# Mutating a nanobody against an MqsR family toxin

The nanobody covered a surface built largely from β-strands, together with nearby loops and the N-terminus, where charged side chains lay among valines and aromatic rings. This surface belonged to a type II toxin-antitoxin system MqsR family toxin from Coriobacteriales. All structures and binding effects described here were predicted by computer, and none was measured in a laboratory.

Target sequence: MAGTRNRPTYDLDEVRDLVMADHSRMRSRADRFVRAHYGMMAREVVRSVFAAMRREHFVKSVELEKRPGTWADVYVRMVYDDVEWYVKFFIDGDEPTVEIWSLNWDGTVH

Starting nanobody sequence: QVQLVESGGGLVQAGGSLRLSCAASGYISDDYRVGWFRQAPGKEREGVAAMFWDGDNALYADSVKGRFTISRDKGKNTVYLQMDSLKPEDTATYYCAAGDFFGLRGGADHWGQGTQVTVSS

Backbone model:
């Protein structure tokens, strides 16, 4: 049974620094989505969405069903390319890497 | 392992209301979203509403904002869509969906078989 927390598991400033330094990896499903829609711009889109993240976009930290013991932070409503984004990630490994578990469109900006 | 079954569709006059239900069998993880999609003949399936299984962060398509409300009851393992002020353009097959990756543009892991909603003028 997966758990939920009301505060981030990971420091957002560290997360953004890691993504900007290309210390990140995408679950194949997320990678496939962004490459399908943005092609060669995919890496810049990922960086831009993370650069738009602010603390008020945080929703929850959640234990992943497919990786028991791993907590992922969920952020929504970052705006890039006239859409709102949904992002879920965790930090993994001794050379910390941001594992981008979800990166997808949620809605349109109005 | 999650199976979704929709009910509550039917024929209704424009301006009327319907409430769709989606009974889930099996465990829905708190890292999941649940939601509703719809598809009219000849059109692509589109997202209608979604929410986190464990919370209140509801998201709606612009075409249904203010008229439709998504909710869920964890105790009954059920997702709902309250549909008010229905219009003929809401006519579609409505699908319940769940998954850990999806947004209104798709990506859900689990889908129901659908329930028909027909709105007459």
């Amino acid at each position: 049974m997966a758990g939920t927390r009301n505060r981030p598991t990971y420091d957002l400033d560290e997360v953004r620094d890691l993504v900007m330094a290309d210390h990140s990896r995408m679950r194949s499903r997320a990678d496939r989505f962004v490459r399908a829609h943005y092609g060669m711009m995919a890496r810049e889109v990922v960086r831009s969405v993370f650069a738009a993240m602010r603390r008020e976009h945080f929703v929850k930290s959640v234990e992943l069903e497919k990786r028991p013991g791993t907590w992922a932070d969920v952020y929504v409503r970052m705006v890039y390319d006239d859409v709102e984004w949904y992002v879920k990630f965790f930090i993994d490994g001794d050379e910390p890497t941001v594992e981008i578990w979800s990166l997808n469109w949620d809605g349109t900006v109005h | 392992q999650v199976q979704l079954v929709e009910s509550g569709g039917g024929l209704v006059q424009a301006g009327g209301s319907l409430r769709l239900s989606c009974a889930a069998s099996g465990y829905i993880s708190d890292d999941y979203r649940v939601g509703w999609f719809r598809q009219a003949p000849g059109k692509e399936r589109e997202g209608v509403a979604a929410m986190f299984w464990d919370g209140d962060n509801a998201l709606y398509a612009d075409s249904v904002k203010g008229r439709f409300t998504i909710s869920r009851d964890k105790g009954k393992n059920t997702v709902y869509l309250q549909m008010d002020s229905l219009k003929p353009e809401d006519t579609a097959t409505y699908y319940c969906a769940a998954g850990d990756f999806f947004g209104l543009r798709g990506g859900a892991d689990h889908w129901g078989q659908g329930t028909q909603v027909t709105v007459s003028s």

Residues are numbered sequentially along each chain, without an antibody numbering scheme. Each candidate carried one mutation in the binder and was compared with the parent sequence, meaning the best design up to that point.

## 1. Asparagine in place of Asp100

Asp100, in CDR3, formed a salt bridge with target Arg27 and backbone hydrogen bonds with target Lys88 and Ser102. With asparagine there, the candidate ranked far lower, and no reliable pose emerged. The amide resembles aspartate in shape but is neutral, so the negative charge probably mattered beside these basic residues.

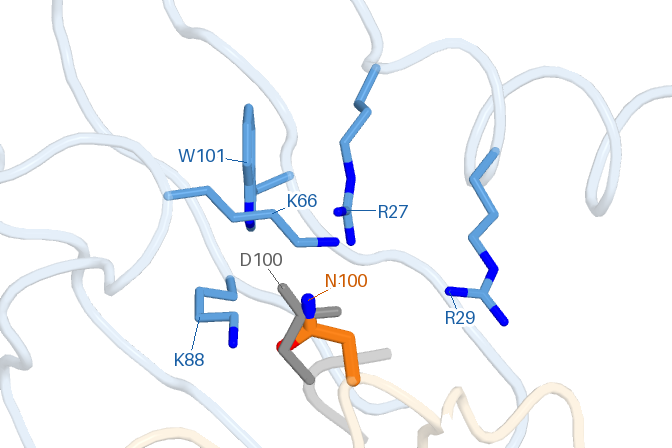
Asparagine (new, orange) in place of Asp100 (old, gray), laid onto the parent pose near target Arg27, Arg29 and Lys88 (blue). Only one of the repeated predictions is pictured each time, with dashes for its possible hydrogen bonds; the text goes by what most predictions agree on, which may be fewer bonds.

## 2. Serine in place of Tyr32

The CDR1 residue Tyr32 lay against target Glu65 and hydrogen-bonded to it. Serine brought a large predicted loss, leaving the binder's placement uncertain. It retained a hydroxyl group, but presumably lacked the reach and surface that the ring had supplied.

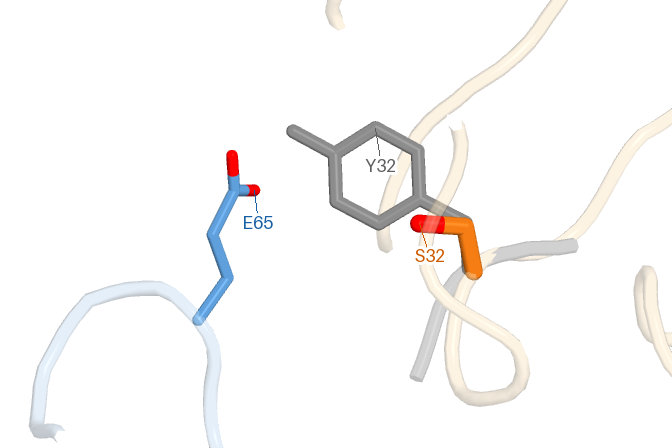
Serine in place of Tyr32, overlaid on the parent pose beside target Glu65.

## 3. Glutamate in place of Asp109

Asp109 of CDR3 made a salt bridge with target Arg29. Lengthening it to glutamate was predicted to weaken binding greatly, and the complex could not be modelled with confidence. Since the charge was unchanged, the extra methylene may have misplaced the carboxylate or disturbed the loop.

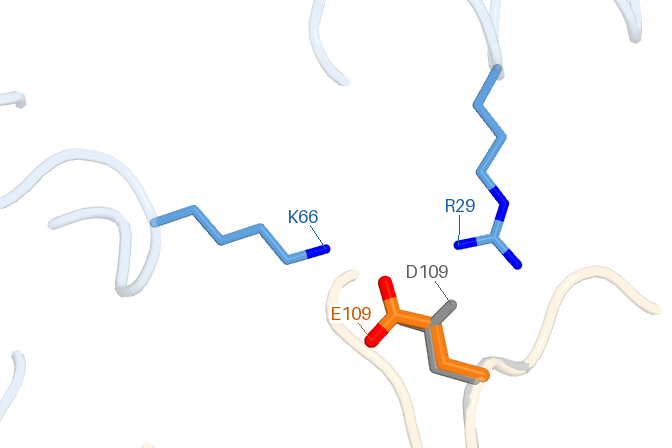
Glutamate in place of Asp109, overlaid on the parent pose near target Arg29 and Lys66.

## 4. Alanine in place of Ser29

Ser29, in CDR1, rested against target Glu65. The alanine candidate ranked lower and gave no dependable pose. The lost hydroxyl may have suited these polar surroundings, although that light contact alone did not explain the result.

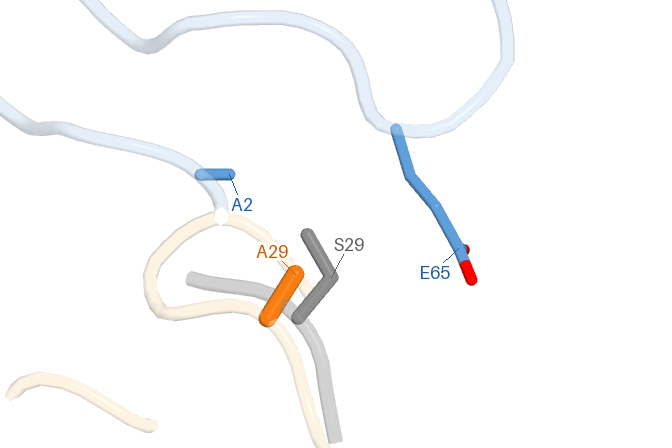
Alanine in place of Ser29, overlaid on the parent pose near target Ala2 and Glu65.

## 5. Tyrosine in place of Asp31

Asp31 of CDR1 touched target Val62 and Leu64 and made hydrogen bonds involving the backbone with target Glu65 and Lys88. Its charge also lay close to the like charge of Glu65. Tyrosine was predicted to boost binding, and this candidate became the parent sequence.

The ring settled against target Lys60 and Val62, and the pose shifted. Binder Asp100 gained a salt bridge with target Lys88 and a hydrogen bond to target Tyr86, while the framework residue Lys65 bonded to target His110. Binder Ser29 lost its contact with target Glu65, Tyr32 lost its hydrogen bond to that residue, and Asp30 lost its backbone bond with target Lys60. Relief of charge repulsion was a plausible cause of the gain, though the rearrangement may also have contributed.

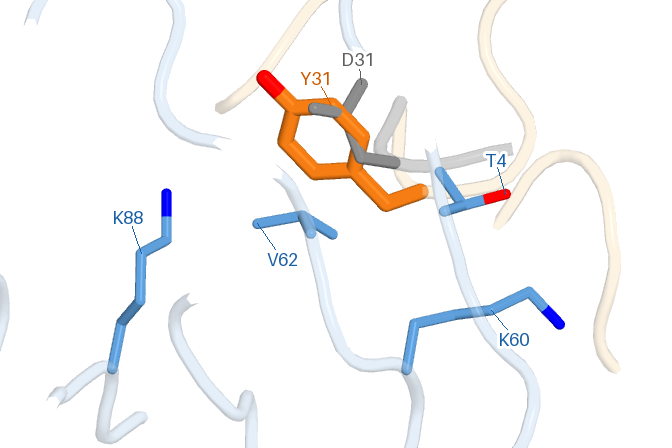
Tyrosine in place of Asp31, with the earlier binder laid onto the new pose near target Lys60, Val62 and Lys88.

## 6. Alanine in place of Gly103

Gly103, in CDR3, formed a backbone hydrogen bond with target Asp106. Adding a methyl group was predicted to diminish binding sharply, and no trustworthy pose was found. Glycine fits tight spaces and adopts backbone angles unfavorable to other residues, and the loop may have needed either property.

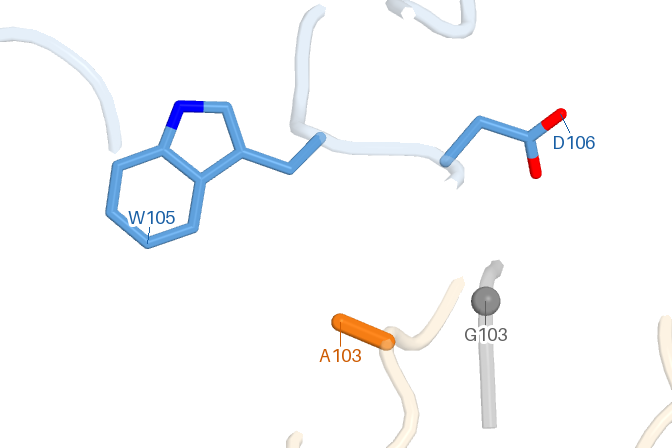
Alanine in place of Gly103, with target Trp105 and Asp106.

## 7. Glutamate in place of Asp54

In CDR2, Asp54 lay against target Lys60 and formed a salt bridge with it. The mutation to glutamate gave a predicted loss. Glu54 still touched the lysine and had a backbone hydrogen bond with it, but the salt bridge disappeared, as did the bond from binder Asp100 to target Tyr86. The shorter acid apparently placed its charge better.

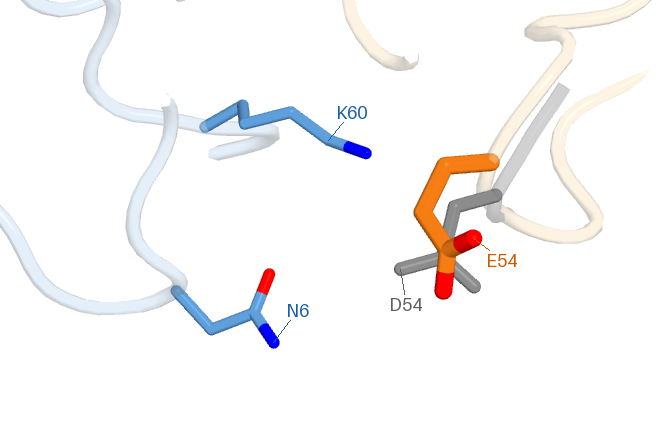
Glutamate in place of Asp54, with target Asn6 and Lys60.

## 8. Tyrosine in place of Asn57

Asn57 of CDR2 only grazed target Val76 and Arg77. With tyrosine, the candidate ranked far higher and became the parent sequence, keeping Tyr31 as well.

Tyr57 lay against both of those target residues and hydrogen-bonded to target Glu84. The likely explanation was that it filled underused space with matching chemistry: a ring for the valine and the arginine's hydrocarbon stem, and a hydroxyl for the carboxylate.

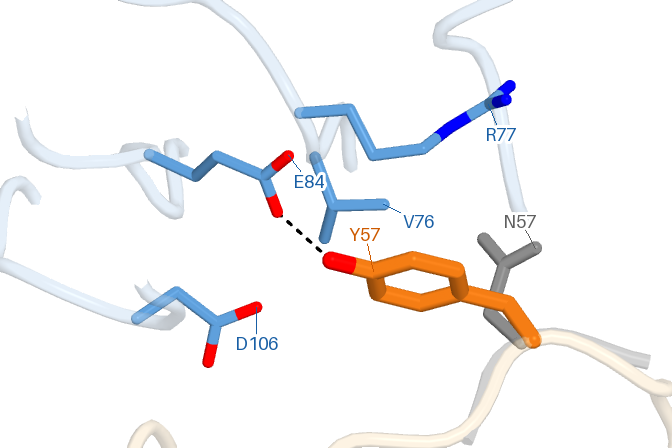
Tyrosine in place of Asn57, with target Val76, Arg77 and Glu84.

## 9. Threonine in place of Phe101

Phe101, in CDR3, had nestled among target residues including Phe33 and Leu103 in the starting design, but had no consistent target contact in the parent sequence. Threonine led to a large predicted loss.

Thr101 touched target Tyr86 and Ser102, and the pose moved. Some contacts formed, including a backbone bond between binder Leu104 and target Asp106, while binder Tyr27 left target Met1 and Tyr31 left target Lys60. The direct contacts did not account for the loss; the phenylalanine may have supported the shape of CDR3.

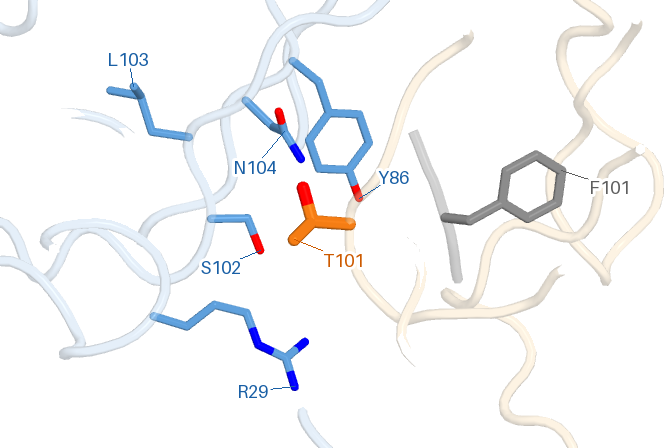
Threonine in place of Phe101, with target Tyr86, Ser102 and Leu103.

## 10. Glutamate in place of Arg105

Arg105 of CDR3 hydrogen-bonded to target Asn104 and to the backbone of target Trp105, and also leaned against that tryptophan. Reversing its charge was predicted to weaken binding severely. Glu105 made only marginal contact with Asn104, and binder Asp54 lost a backbone bond with target Lys60. Glutamate probably failed to replace arginine's hydrogen bond donors, and may have been repelled by target Asp106.

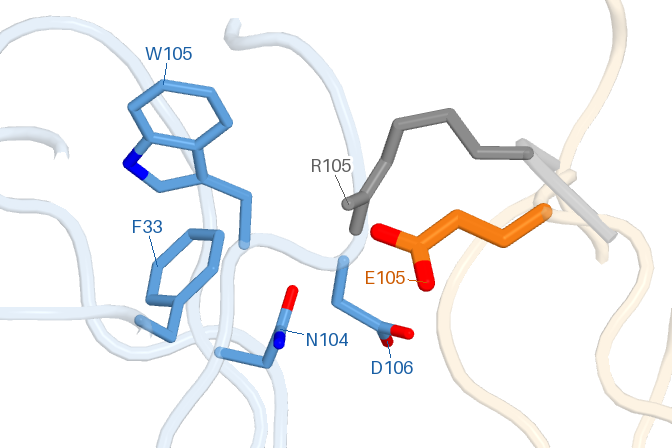
Glutamate in place of Arg105, with target Asn104, Trp105 and Asp106.

## 11. Glycine in place of Phe102

The CDR3 residue Phe102 rested on target Tyr86 and Asn104. The glycine candidate ranked far lower. Gly102 made just a backbone hydrogen bond with Asn104, and the pose shifted. Binder Asp100 regained its salt bridge with target Arg27, but binder Phe52 left target Val76 and Tyr31 left target Lys60. Removing the ring likely cost buried surface and loosened the loop.

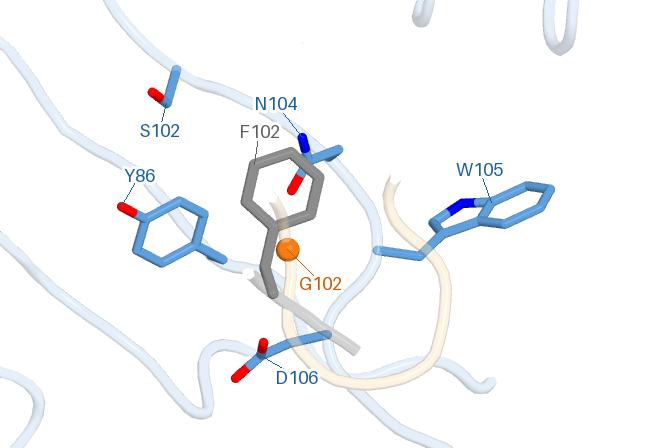
Glycine in place of Phe102, with target Tyr86, Ser102 and Asn104.

## 12. Arginine in place of Tyr31

Tyr31, introduced earlier into CDR1, lay against target Lys60 and Val62. Arginine was predicted to strengthen binding, and this candidate, which retained Tyr57, became the parent sequence.

Arg31 kept the contact with Val62 and hydrogen-bonded to the backbone of target Ala2, Gly3 and Glu63. Binder Asp30 now touched target Lys60. These gains apparently outweighed losses elsewhere, including binder Asp100's bond to target Tyr86 and Arg105's packing against target Trp105. Like tyrosine, arginine avoided a negative charge near target Glu65, and its guanidinium group could also donate hydrogen bonds to backbone carbonyls.

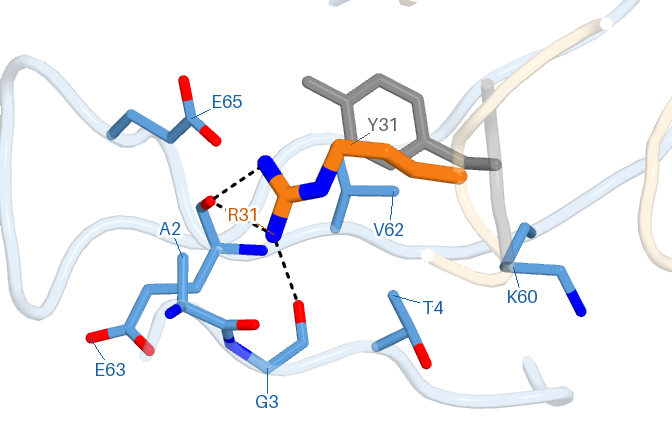
Arginine in place of Tyr31, with target Ala2, Gly3, Val62 and Glu63.

## 13. Tyrosine in place of Arg105

In this parent sequence, Arg105 still hydrogen-bonded to target Asn104 and the backbone of target Trp105. A large predicted loss followed the mutation to tyrosine.

The ring spread across target Trp105, Asp106 and Gly107 without reproducing those bonds. Binder Leu104 gained a backbone bond with target Asp106 while Gly103 lost its own, and binder Asp30 and Asp54 no longer lay against target Lys60. Taken with the glutamate result, this suggested that the site favored arginine's hydrogen bonding, which bulk could not replace.

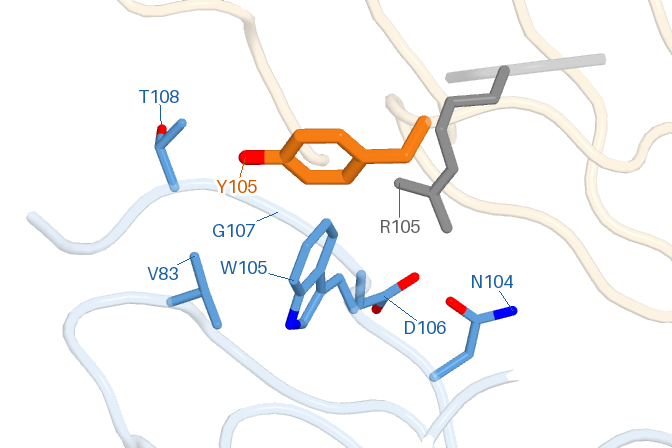
Tyrosine in place of Arg105, with target Asn104, Trp105, Asp106 and Gly107.

## 14. Leucine in place of Phe52

Phe52, in CDR2, covered target Val59 and Val76. Leucine was predicted to diminish binding greatly, and the pose became uncertain. Although also hydrophobic, it was perhaps too small, or insufficiently flat, to span the valines.

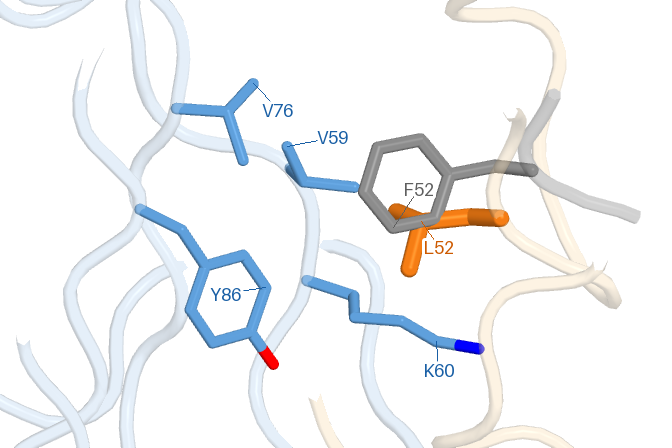
Leucine in place of Phe52, with target Val59, Val76 and Tyr86.

## 15. Isoleucine in place of Leu59

Leu59 of CDR2 touched target Asp106. The isoleucine candidate ranked about level with the parent sequence, and the mutation was not carried forward. Ile59 kept that contact and also reached target Gly107, suggesting that either branching pattern fitted here.

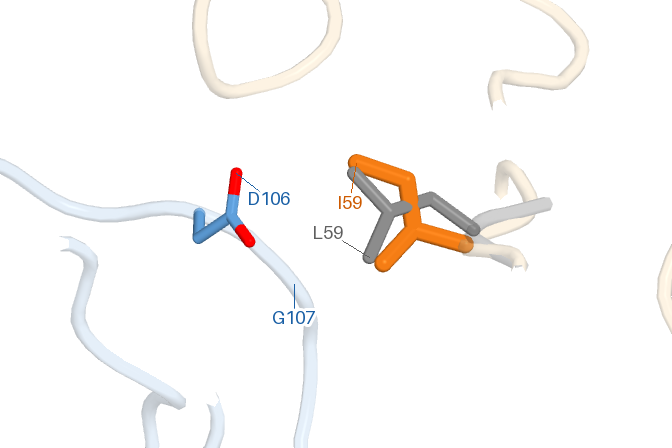
Isoleucine in place of Leu59, with target Asp106 and Gly107.

## 16. Lysine in place of Tyr57

Tyr57, in CDR2, lay against target Val76 and Arg77 and bonded to target Glu84. With lysine, the candidate ranked far lower and yielded no reliable pose. Lysine might have paired with Glu84, but it lacked the ring and brought positive charge near Arg77. As asparagine had also ranked well below tyrosine, aromatic packing seemed important here.

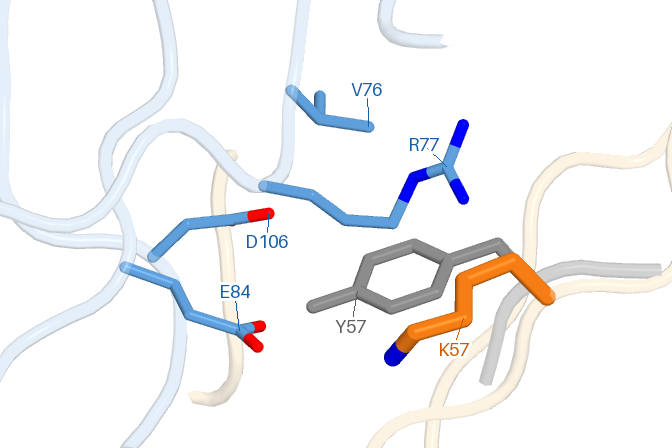
Lysine in place of Tyr57, overlaid on the parent pose near target Val76, Arg77 and Glu84.

## The resulting design

Candidate 12 was the best overall, with arginine in place of Asp31 and tyrosine in place of Asn57. It ranked far higher than the starting design, and its interface was predicted with confidence.

Final nanobody sequence: QVQLVESGGGLVQAGGSLRLSCAASGYISDRYRVGWFRQAPGKEREGVAAMFWDGDYALYADSVKGRFTISRDKGKNTVYLQMDSLKPEDTATYYCAAGDFFGLRGGADHWGQGTQVTVSS

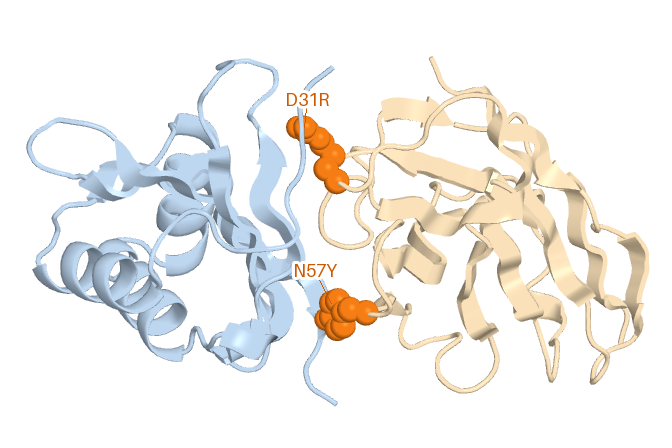
The final complex, with the target in pale blue, the binder in pale orange and the mutated side chains as orange spheres.

## What the predictions favored

The predictions favored aromatic binder residues over the target's strands: Phe52 on the Val59 and Val76 patch, Phe102 on Tyr86 and Asn104, and Tyr57 on Val76 and Arg77, with its hydroxyl reaching Glu84. They also favored long hydrogen bond donors, with binder Arg31 engaging the backbone of target Ala2, Gly3 and Glu63, and binder Arg105 engaging target Asn104 and Trp105. Short acids suited the target's lysines, binder Asp54 pairing with Lys60 and binder Asp100 with Lys88.

Within the binder, the changes to avoid were an acid at position 31 or 105, tyrosine at 105, lysine at 57, a longer acid at 54, and loss of the ring at 52 or 102. Gly103 and Phe101 were best retained, possibly for loop shape. Ser29, Tyr32, Asp100 and Asp109 also resisted the mutations tried, though they were tested only in the starting design. Position 59 accepted leucine and isoleucine about equally.